Nanobody variants against the transcriptional regulatory protein DegU

The binder, a nanobody, covers a mostly helical surface of DegU. Two helical stretches that lie far apart in sequence form the patch together with neighboring loops, and they present hydrophobic side chains among polar and acidic ones. All structures and binding effects described here are inferred by computation, and none has been measured.

Target sequence: MLNQAEKTKTLSAVLVDDDHQFRAGIRSLLNFYTVQDQSISVVGEANRPDLALSLVGDKQPDFVLIDMELIGGDGLSLLQQIQDSGSSCKTLVLSGHEEDSWIYQAMQTGADGYVFKSQVTQQLQDAIASIMDDQIYLPPEVATGFFRRFQTTQASLPSQIGQPCDLSERENEVLYWLVQGASNVVIAKELYISVATVKAHLTNIFLKLQVTSRTQAIVAAIKMNLVQS

Starting nanobody: QVQLVESGGGSVQAGGSLRLSCAASGSTDSIYVTGWYRQAPGKQRELVAAIFSGGRKNYADFVKGRFTISRDNAKNTVYLQMNSLKPEDTAVYYCKALAPDPDYEGGLYEYWGQGTQVTVSS

This is the structural model for those sequences.
Amino acid sequence: MLNQAEKTKTLSAVLVDDDHQFRAGIRSLLNFYTVQDQSISVVGEANRPDLALSLVGDKQPDFVLIDMELIGGDGLSLLQQIQDSGSSCKTLVLSGHEEDSWIYQAMQTGADGYVFKSQVTQQLQDAIASIMDDQIYLPPEVATGFFRRFQTTQASLPSQIGQPCDLSERENEVLYWLVQGASNVVIAKELYISVATVKAHLTNIFLKLQVTSRTQAIVAAIKMNLVQS
Amino acid sequence: QVQLVESGGGSVQAGGSLRLSCAASGSTDSIYVTGWYRQAPGKQRELVAAIFSGGRKNYADFVKGRFTISRDNAKNTVYLQMNSLKPEDTAVYYCKALAPDPDYEGGLYEYWGQGTQVTVSS
Repeated sequence: MLNQAEKTKTLSAVLVDDDHQFRAGIRSLLNFYTVQDQSISVVGEANRPDLALSLVGDKQPDFVLIDMELIGGDGLSLLQQIQDSGSSCKTLVLSGHEEDSWIYQAMQTGADGYVFKSQVTQQLQDAIASIMDDQIYLPPEVATGFFRRFQTTQASLPSQIGQPCDLSERENEVLYWLVQGASNVVIAKELYISVATVKAHLTNIFLKLQVTSRTQAIVAAIKMNLVQS
Repeated sequence: QVQLVESGGGSVQAGGSLRLSCAASGSTDSIYVTGWYRQAPGKQRELVAAIFSGGRKNYADFVKGRFTISRDNAKNTVYLQMNSLKPEDTAVYYCKALAPDPDYEGGLYEYWGQGTQVTVSS
């Protein structure tokens, strides 16, 4: 049987960005990638949210790249509509906005990952690999901000001392199971919540701890003594 | 601007080896990734291997460890060492590089070589 050797599976992608030249560059970059031993095929492109929604429904891509700065400011609205449609495709936001508040907003709306347009050549392949492995992806600059904040806290922050009190009770419960090595499905089971709710809590945890991966979150939790019985 | 010149193609018997070279000139420090594509008659171009500026390498599944991509920064040259060649490796091999578009901030531009023929006879 030669089926695997003859039929290399591809990951299908839809690109949503109103800048034709930027889309062409991304398409060219994707042509160099392999993710999970698969090449990437761009099965559709859109410059407007209504076209993007139609393409996502029609093509059912494995992932969608969404420009946050679409014409009319509708990148978040498109993301919300994709989530509301019940599509299982992964969503990856590309944005020129690098502030934590923009990252938080996109991830809370349901994005699986966030990539800075300024770092797309460095971040995009890892981001796609992470979201296709059912992980969330945050820019590495989030972890760098964590270290800078520690240095600044010694010099400039009068009231943020001790354990981060920003983690909710639910987030602490999710973090506990994460440190035990539980998958998102197991965490959902143990806490009697949906996998989608677990992902939302993980996003909040990652942003509050300023980490970008499950492994970094575990390390941060241990170093900060956040997970105690 | 970047220019790419391929060399090293030719004919070889099955089981043989060839080394393709892709010499880059111009604004080579700005190249993000250089790779090899191949096109057999009647087929679409397909990625063979790529090497990124940071050193990461990607290989197509059909390579299965037979080909190795490498870079000599002093010569601005990317190599494809092809071992254990099979008749199905017969194709025109193209070098491709991706770099910043000199005329569009934030854009990426593709540069292609002219291609070099590889023929593997049984």

Numbering runs sequentially along each chain and follows no antibody scheme. In the starting model, binder residues V33, Y37, L47, A50, K96 and L98 gather around target F32. CDR3 lies along the target from D19 to F32, while CDR2 reaches target Y33, Q125 and D126. Each variant is compared with the working design, the best-ranked sequence up to that point.

E110->D is predicted to be a probable wash. Binder E110, in CDR3, hydrogen-bonds to target S28 and also rests against it. Aspartate, one methylene shorter, keeps the hydrogen bond but gives up the packing, and binder L98 also loses touch with S28. The retained carboxylate appears sufficient in this setting, but the working design keeps its glutamate.

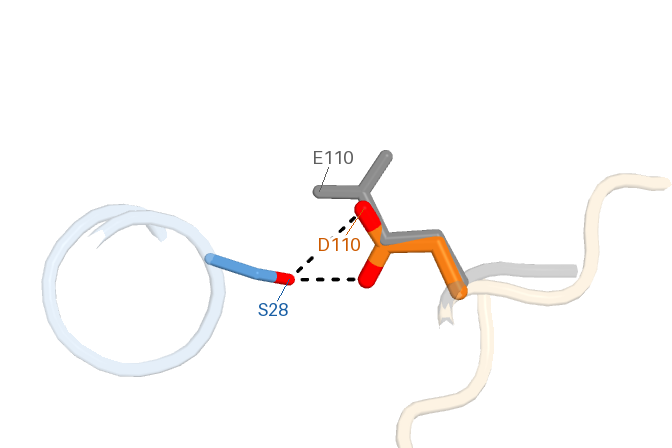
E110->D beside target S28, with the old side chain in gray, the new one in orange and the target in blue. These views use one predicted model apiece and draw its polar contacts as dashes; the discussion ignores those that don't recur across predictions.

From what the model says, Y104->D likely diminishes binding greatly. The CDR3 tyrosine makes a hydrogen bond to target D19 and lies against Q21. The variant cannot be placed reliably, so its contacts are unknown. One plausible reading is that aspartate removes both the ring and the hydrogen-bond donor while bringing a negative charge toward acidic D19. Y104 stays.

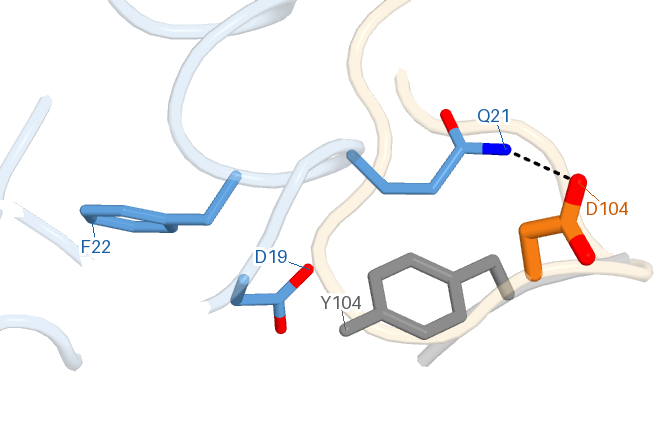
Y104->D with target D19, Q21 and F22.

With E110->H present, the binder's hold on the target is expected to loosen sharply. No dependable arrangement of the complex emerges to show what becomes of the contact with target S28. Histidine can form hydrogen bonds, but its mostly neutral, rigid ring may be a poor substitute for a flexible carboxylate reaching toward a serine hydroxyl. The edit is dropped.

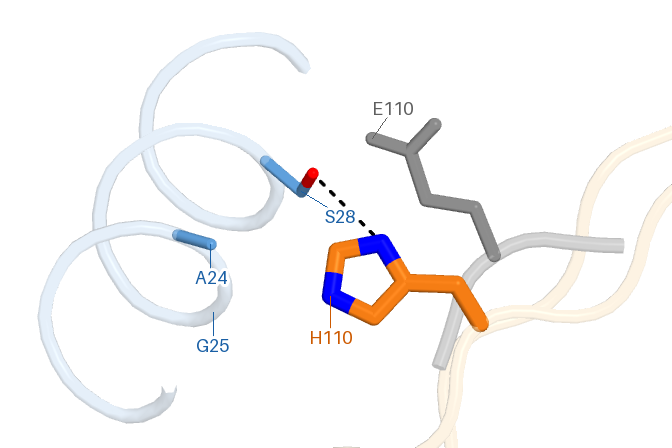
E110->H with target A24, G25 and S28.

After R56->Y, the binder is predicted to bind far more loosely. Binder R56, in CDR2, forms a salt bridge with target D126 and both packs against and hydrogen-bonds to Q125. Tyrosine cannot supply the positive charge, which may account for the loss, although the variant's position on the target is too uncertain to confirm it. Arginine is retained.

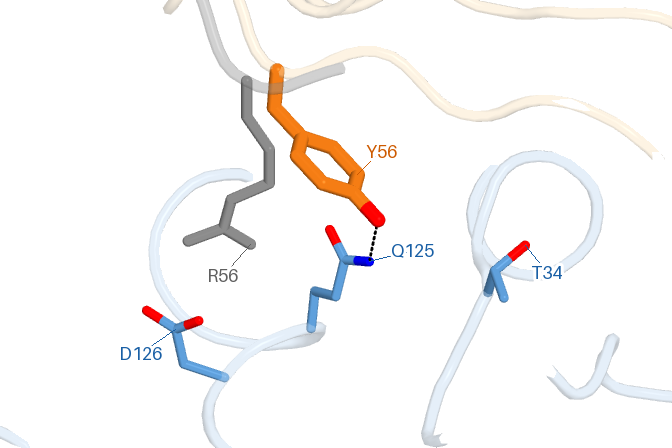
R56->Y with target T34, Q125 and D126.

If R56->N were made, modelled binding would probably be compromised, though less severely than with tyrosine. Again the model does not settle on a binding geometry. Asparagine is polar but short and neutral, so it presumably cannot reproduce the arginine's contacts with target Q125 and D126. Both replacements point to a need for a long, positive side chain, and R56 remains.

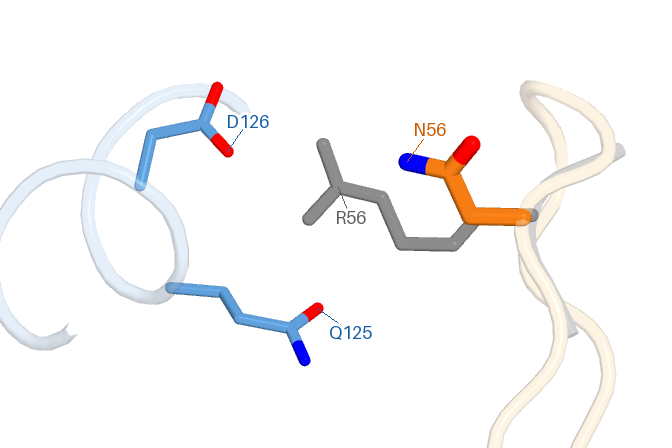
R56->N with target Q125 and D126.

With L98->F, computed binding goes down steeply. This CDR3 leucine sits in the middle of the interface, against target S28, L29 and F32. Phenylalanine is also hydrophobic, but it is larger and flat, and the variant yields no trustworthy complex. The site probably selects for shape as well as hydrophobicity, and the leucine is kept.

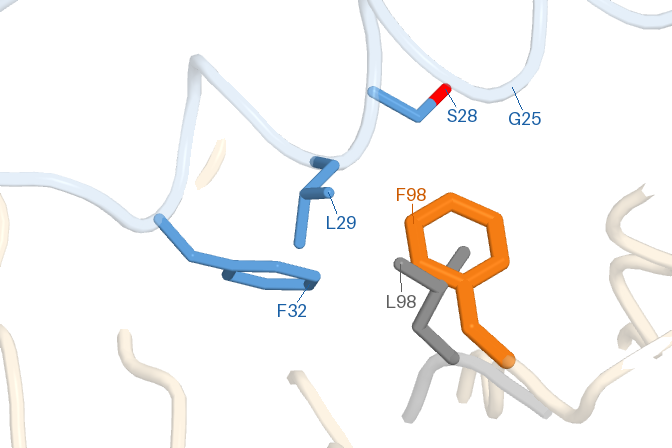
L98->F with target G25, S28, L29 and F32.

For L98->Y, the prediction is a probable impairment, and a large one. Tyrosine puts a ring and a hydroxyl where leucine meets target S28, L29 and F32, and the new contacts cannot be assigned with confidence. The similar outcome for both aromatic residues suggests that there is too little room against this helix. The working design is unchanged.

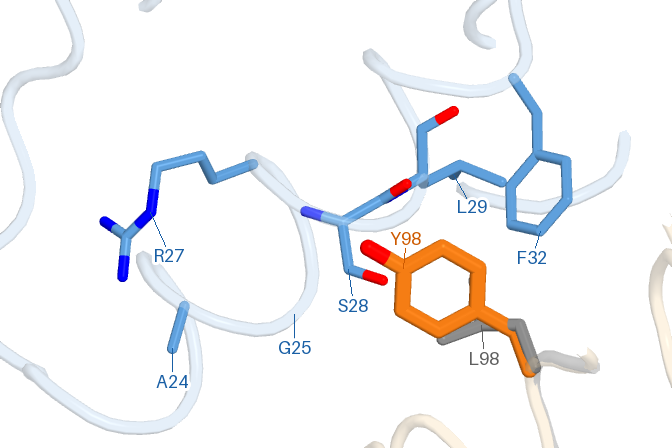
L98->Y, laid onto the earlier design's pose, with target residues including G25, S28, L29 and F32.

According to the model, Y32->A likely has no real effect on binding. Binder Y32, in CDR1, leans on target T121, and alanine still does, which suggests that the ring contributes little. Elsewhere, binder E105 gains packing against target K117 but also approaches the like charge of target E98, and these changes may offset each other. The edit is not carried forward.

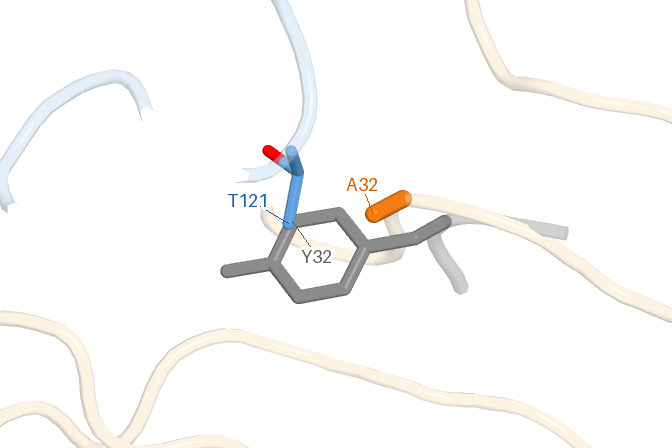
Y32->A with target T121.

Once E110->Y is present, the binder's grip is predicted to loosen greatly. The glutamate that engages target S28 gives way to a bulky neutral ring, and the model finds no convincing placement. Together with the histidine and aspartate results, this suggests that the position suits a slim acidic side chain and that hydrogen-bonding ability alone is not enough. E110 stays.

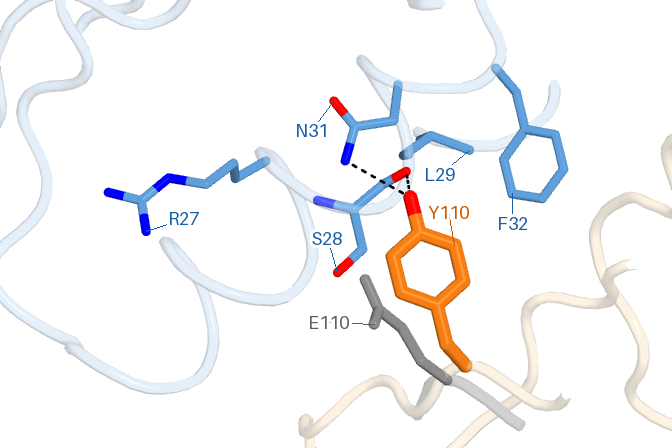
E110->Y with target R27, S28, L29, N31 and F32.

After G106->Y, the binder likely binds tighter in the model. The CDR3 glycine only grazes target F22, whereas tyrosine lies against F22, K117 and S118. An aromatic ring suits both a phenylalanine and the aliphatic stem of a lysine, so the gain probably comes from covering surface that glycine leaves open. This variant becomes the working design.

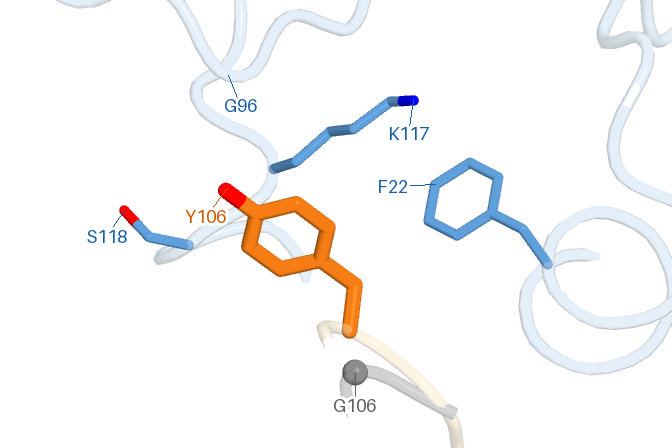
G106->Y with target F22, G96, K117 and S118.

If F52->V were made in this new working design, predicted binding would probably be badly compromised. Binder F52, in CDR2, here contacts target F32 and Y33 in a small aromatic cluster. Valine is likely too short to fill the same space, though the variant gives no reliable structure to inspect. The phenylalanine is retained.

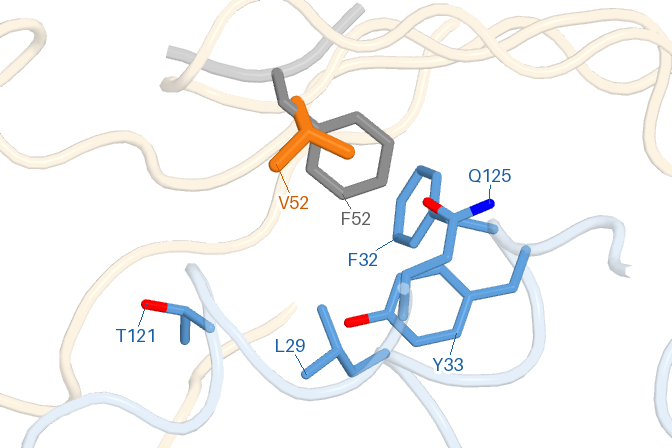
F52->V with target L29, F32, Y33, T121 and Q125.

With L108->F, computed binding goes up. In the working design, this CDR3 leucine rests on target G25, and phenylalanine keeps that contact while also reaching T121. A glycine leaves a shallow hollow on a helix face, which may be why a ring is accepted here and not at binder position 98. Binder K96 loses its hydrogen bond to target S28, apparently an affordable cost. The edit joins G106->Y in the working design.

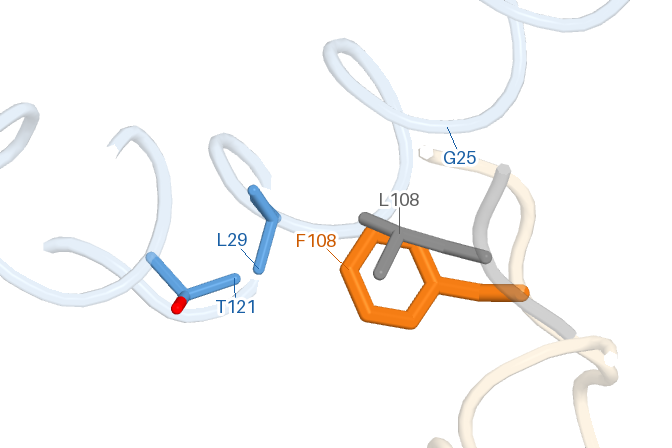
L108->F with target G25, L29 and T121.

E110->D, now alongside Y106 and F108, is computed to be a probable impairment. As before, aspartate keeps the hydrogen bond to target S28, while both it and binder L98 stop packing against that serine. Binder K96 regains its hydrogen bond to S28, without rescuing the variant. The contacts do not show why an edit that is neutral in the starting design is costly here. Glutamate is kept.

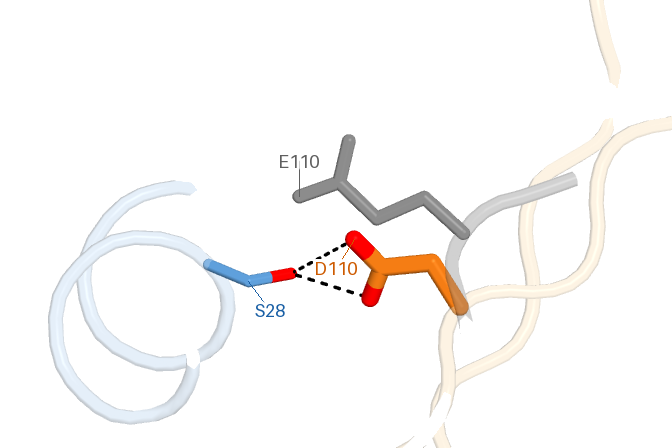
E110->D with target S28.

From what the model says, F52->V likely diminishes binding in the design carrying F108 as well, though the drop is smaller than before. This time the contacts can be read. Valine only brushes target Y33, T121 and Q125, where phenylalanine sits against F32 and Y33. This supports the inference that the smaller side chain leaves the site underfilled, and F52 stays.

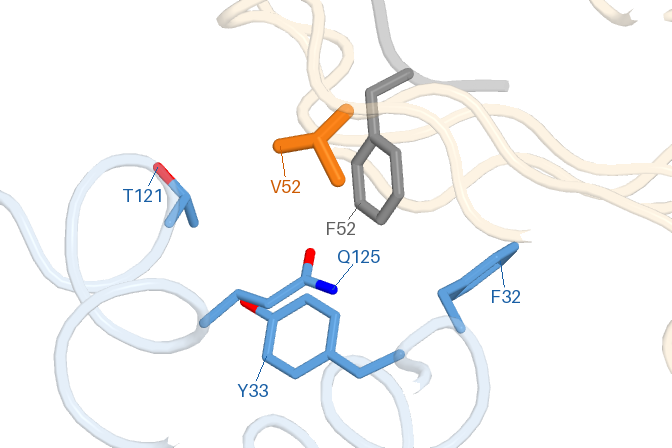
F52->V with target F32, Y33, T121 and Q125.

With N58->R in place, the binder's hold is expected to loosen a great deal. Binder N58, in CDR2, hydrogen-bonds to the backbone of target F32 and to Q125, and touches T34. Arginine instead bonds to T34 and to the backbone of N31 and Y33, and lies against F32 and Y33. Elsewhere, binder K96 recovers its bond to target S28 and binder Y106 meets target G96, but framework Y37 loses its bond to the N31 backbone. The new contacts look favorable and do not readily explain so large a drop. The displaced hydrogen bonds may be worth more than their replacements. The edit is dropped.

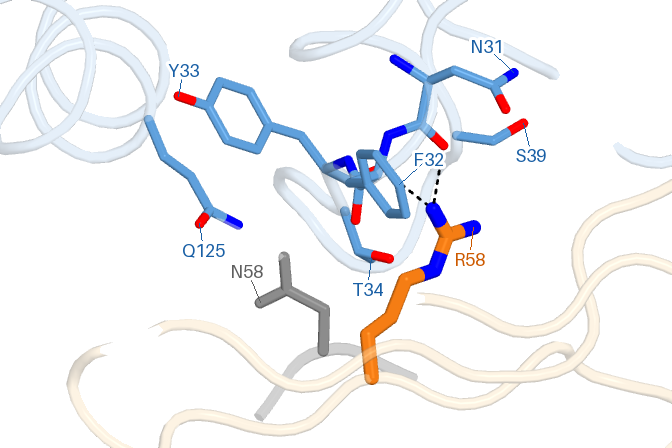
N58->R with target residues including N31, F32, Y33, T34 and Q125.

After Y32->V, the binder is predicted to bind tighter. In the current working design, the CDR1 tyrosine contacts target L29 and T121 and hydrogen-bonds to the T121 backbone. Valine makes only glancing contact with T121, and binder F52 no longer packs against target F32. These losses do not explain the gain. A compact side chain may let the neighboring loops settle more easily, although alanine brings no benefit in the starting design. The edit is carried into the working design.

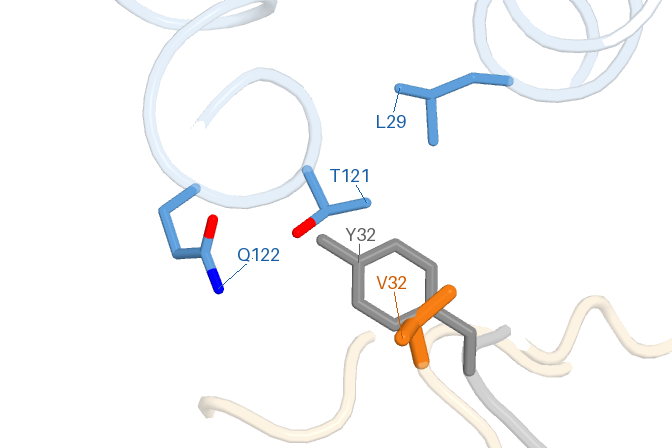
Y32->V with target L29, T121 and Q122.

If E110->D were made with V32 also present, modelled binding would probably be compromised. Aspartate again holds the hydrogen bond to target S28 and loses the packing against it. The extra reach of glutamate seems to matter in the designs carrying Y106 and F108, even though it is dispensable at the start. E110 is retained.

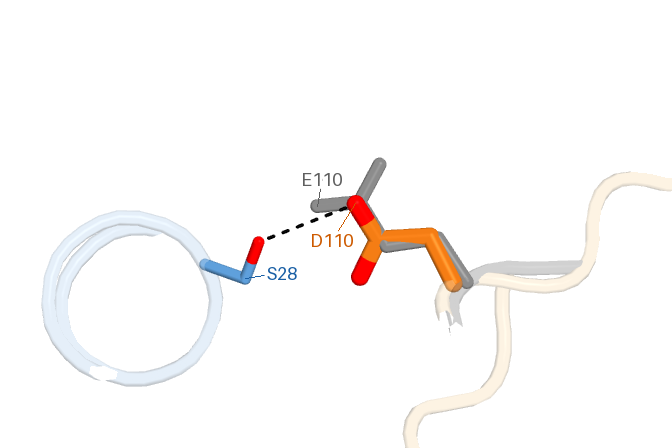
E110->D next to target S28.

The best design overall is Y32->V + G106->Y + L108->F. It is predicted to bind far better than the starting nanobody, and its interface is modelled with confidence. In that model, framework K64 also forms a salt bridge with target E6, and framework D61 lies near the like charge of target D37. No variant tests either position.

Final sequence: QVQLVESGGGSVQAGGSLRLSCAASGSTDSIVVTGWYRQAPGKQRELVAAIFSGGRKNYADFVKGRFTISRDNAKNTVYLQMNSLKPEDTAVYYCKALAPDPDYEYGFYEYWGQGTQVTVSS

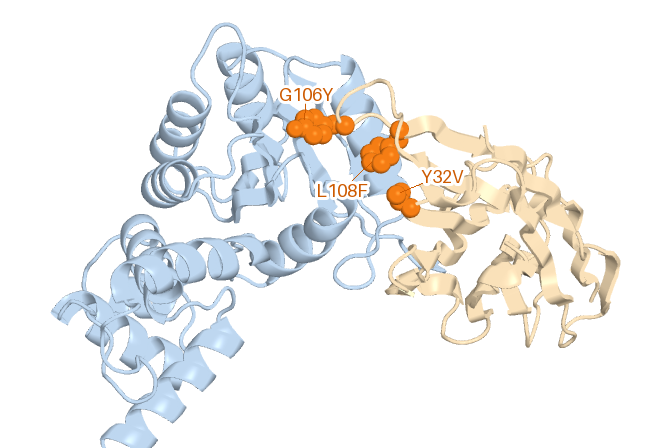
The whole final complex, with the target in pale blue, the binder in pale orange and the side chains that differ from the start as orange spheres.

The predictions favor a binder that encloses target F32 and fits closely along its helix. Binder V33, Y37, L47, A50 and K96 line that site in both the starting and final models, though none is varied. Among the tested binder positions, 98 is best served by leucine against target S28, L29 and F32, and 52 by an aromatic ring against target Y33. Around this center, the preferred polar side chains are arginine at 56 for target D126, asparagine at 58 for the F32 backbone and Q125, tyrosine at 104 for D19 and Q21, and glutamate at 110 for S28. Predicted gains come from aromatic residues at 106, over target F22 and K117, and at 108, over G25 and T121, and from valine at binder position 32 for reasons that remain unclear.

The predictions disfavor rings at binder positions 98 and 110, neutral replacements at 56, aspartate at 104, a side chain as small as valine at 52, and arginine at 58. Aspartate at 110 is at best neutral. Added bulk appears to help where the target leaves room for it, and new contacts alone are no assurance of tighter predicted binding.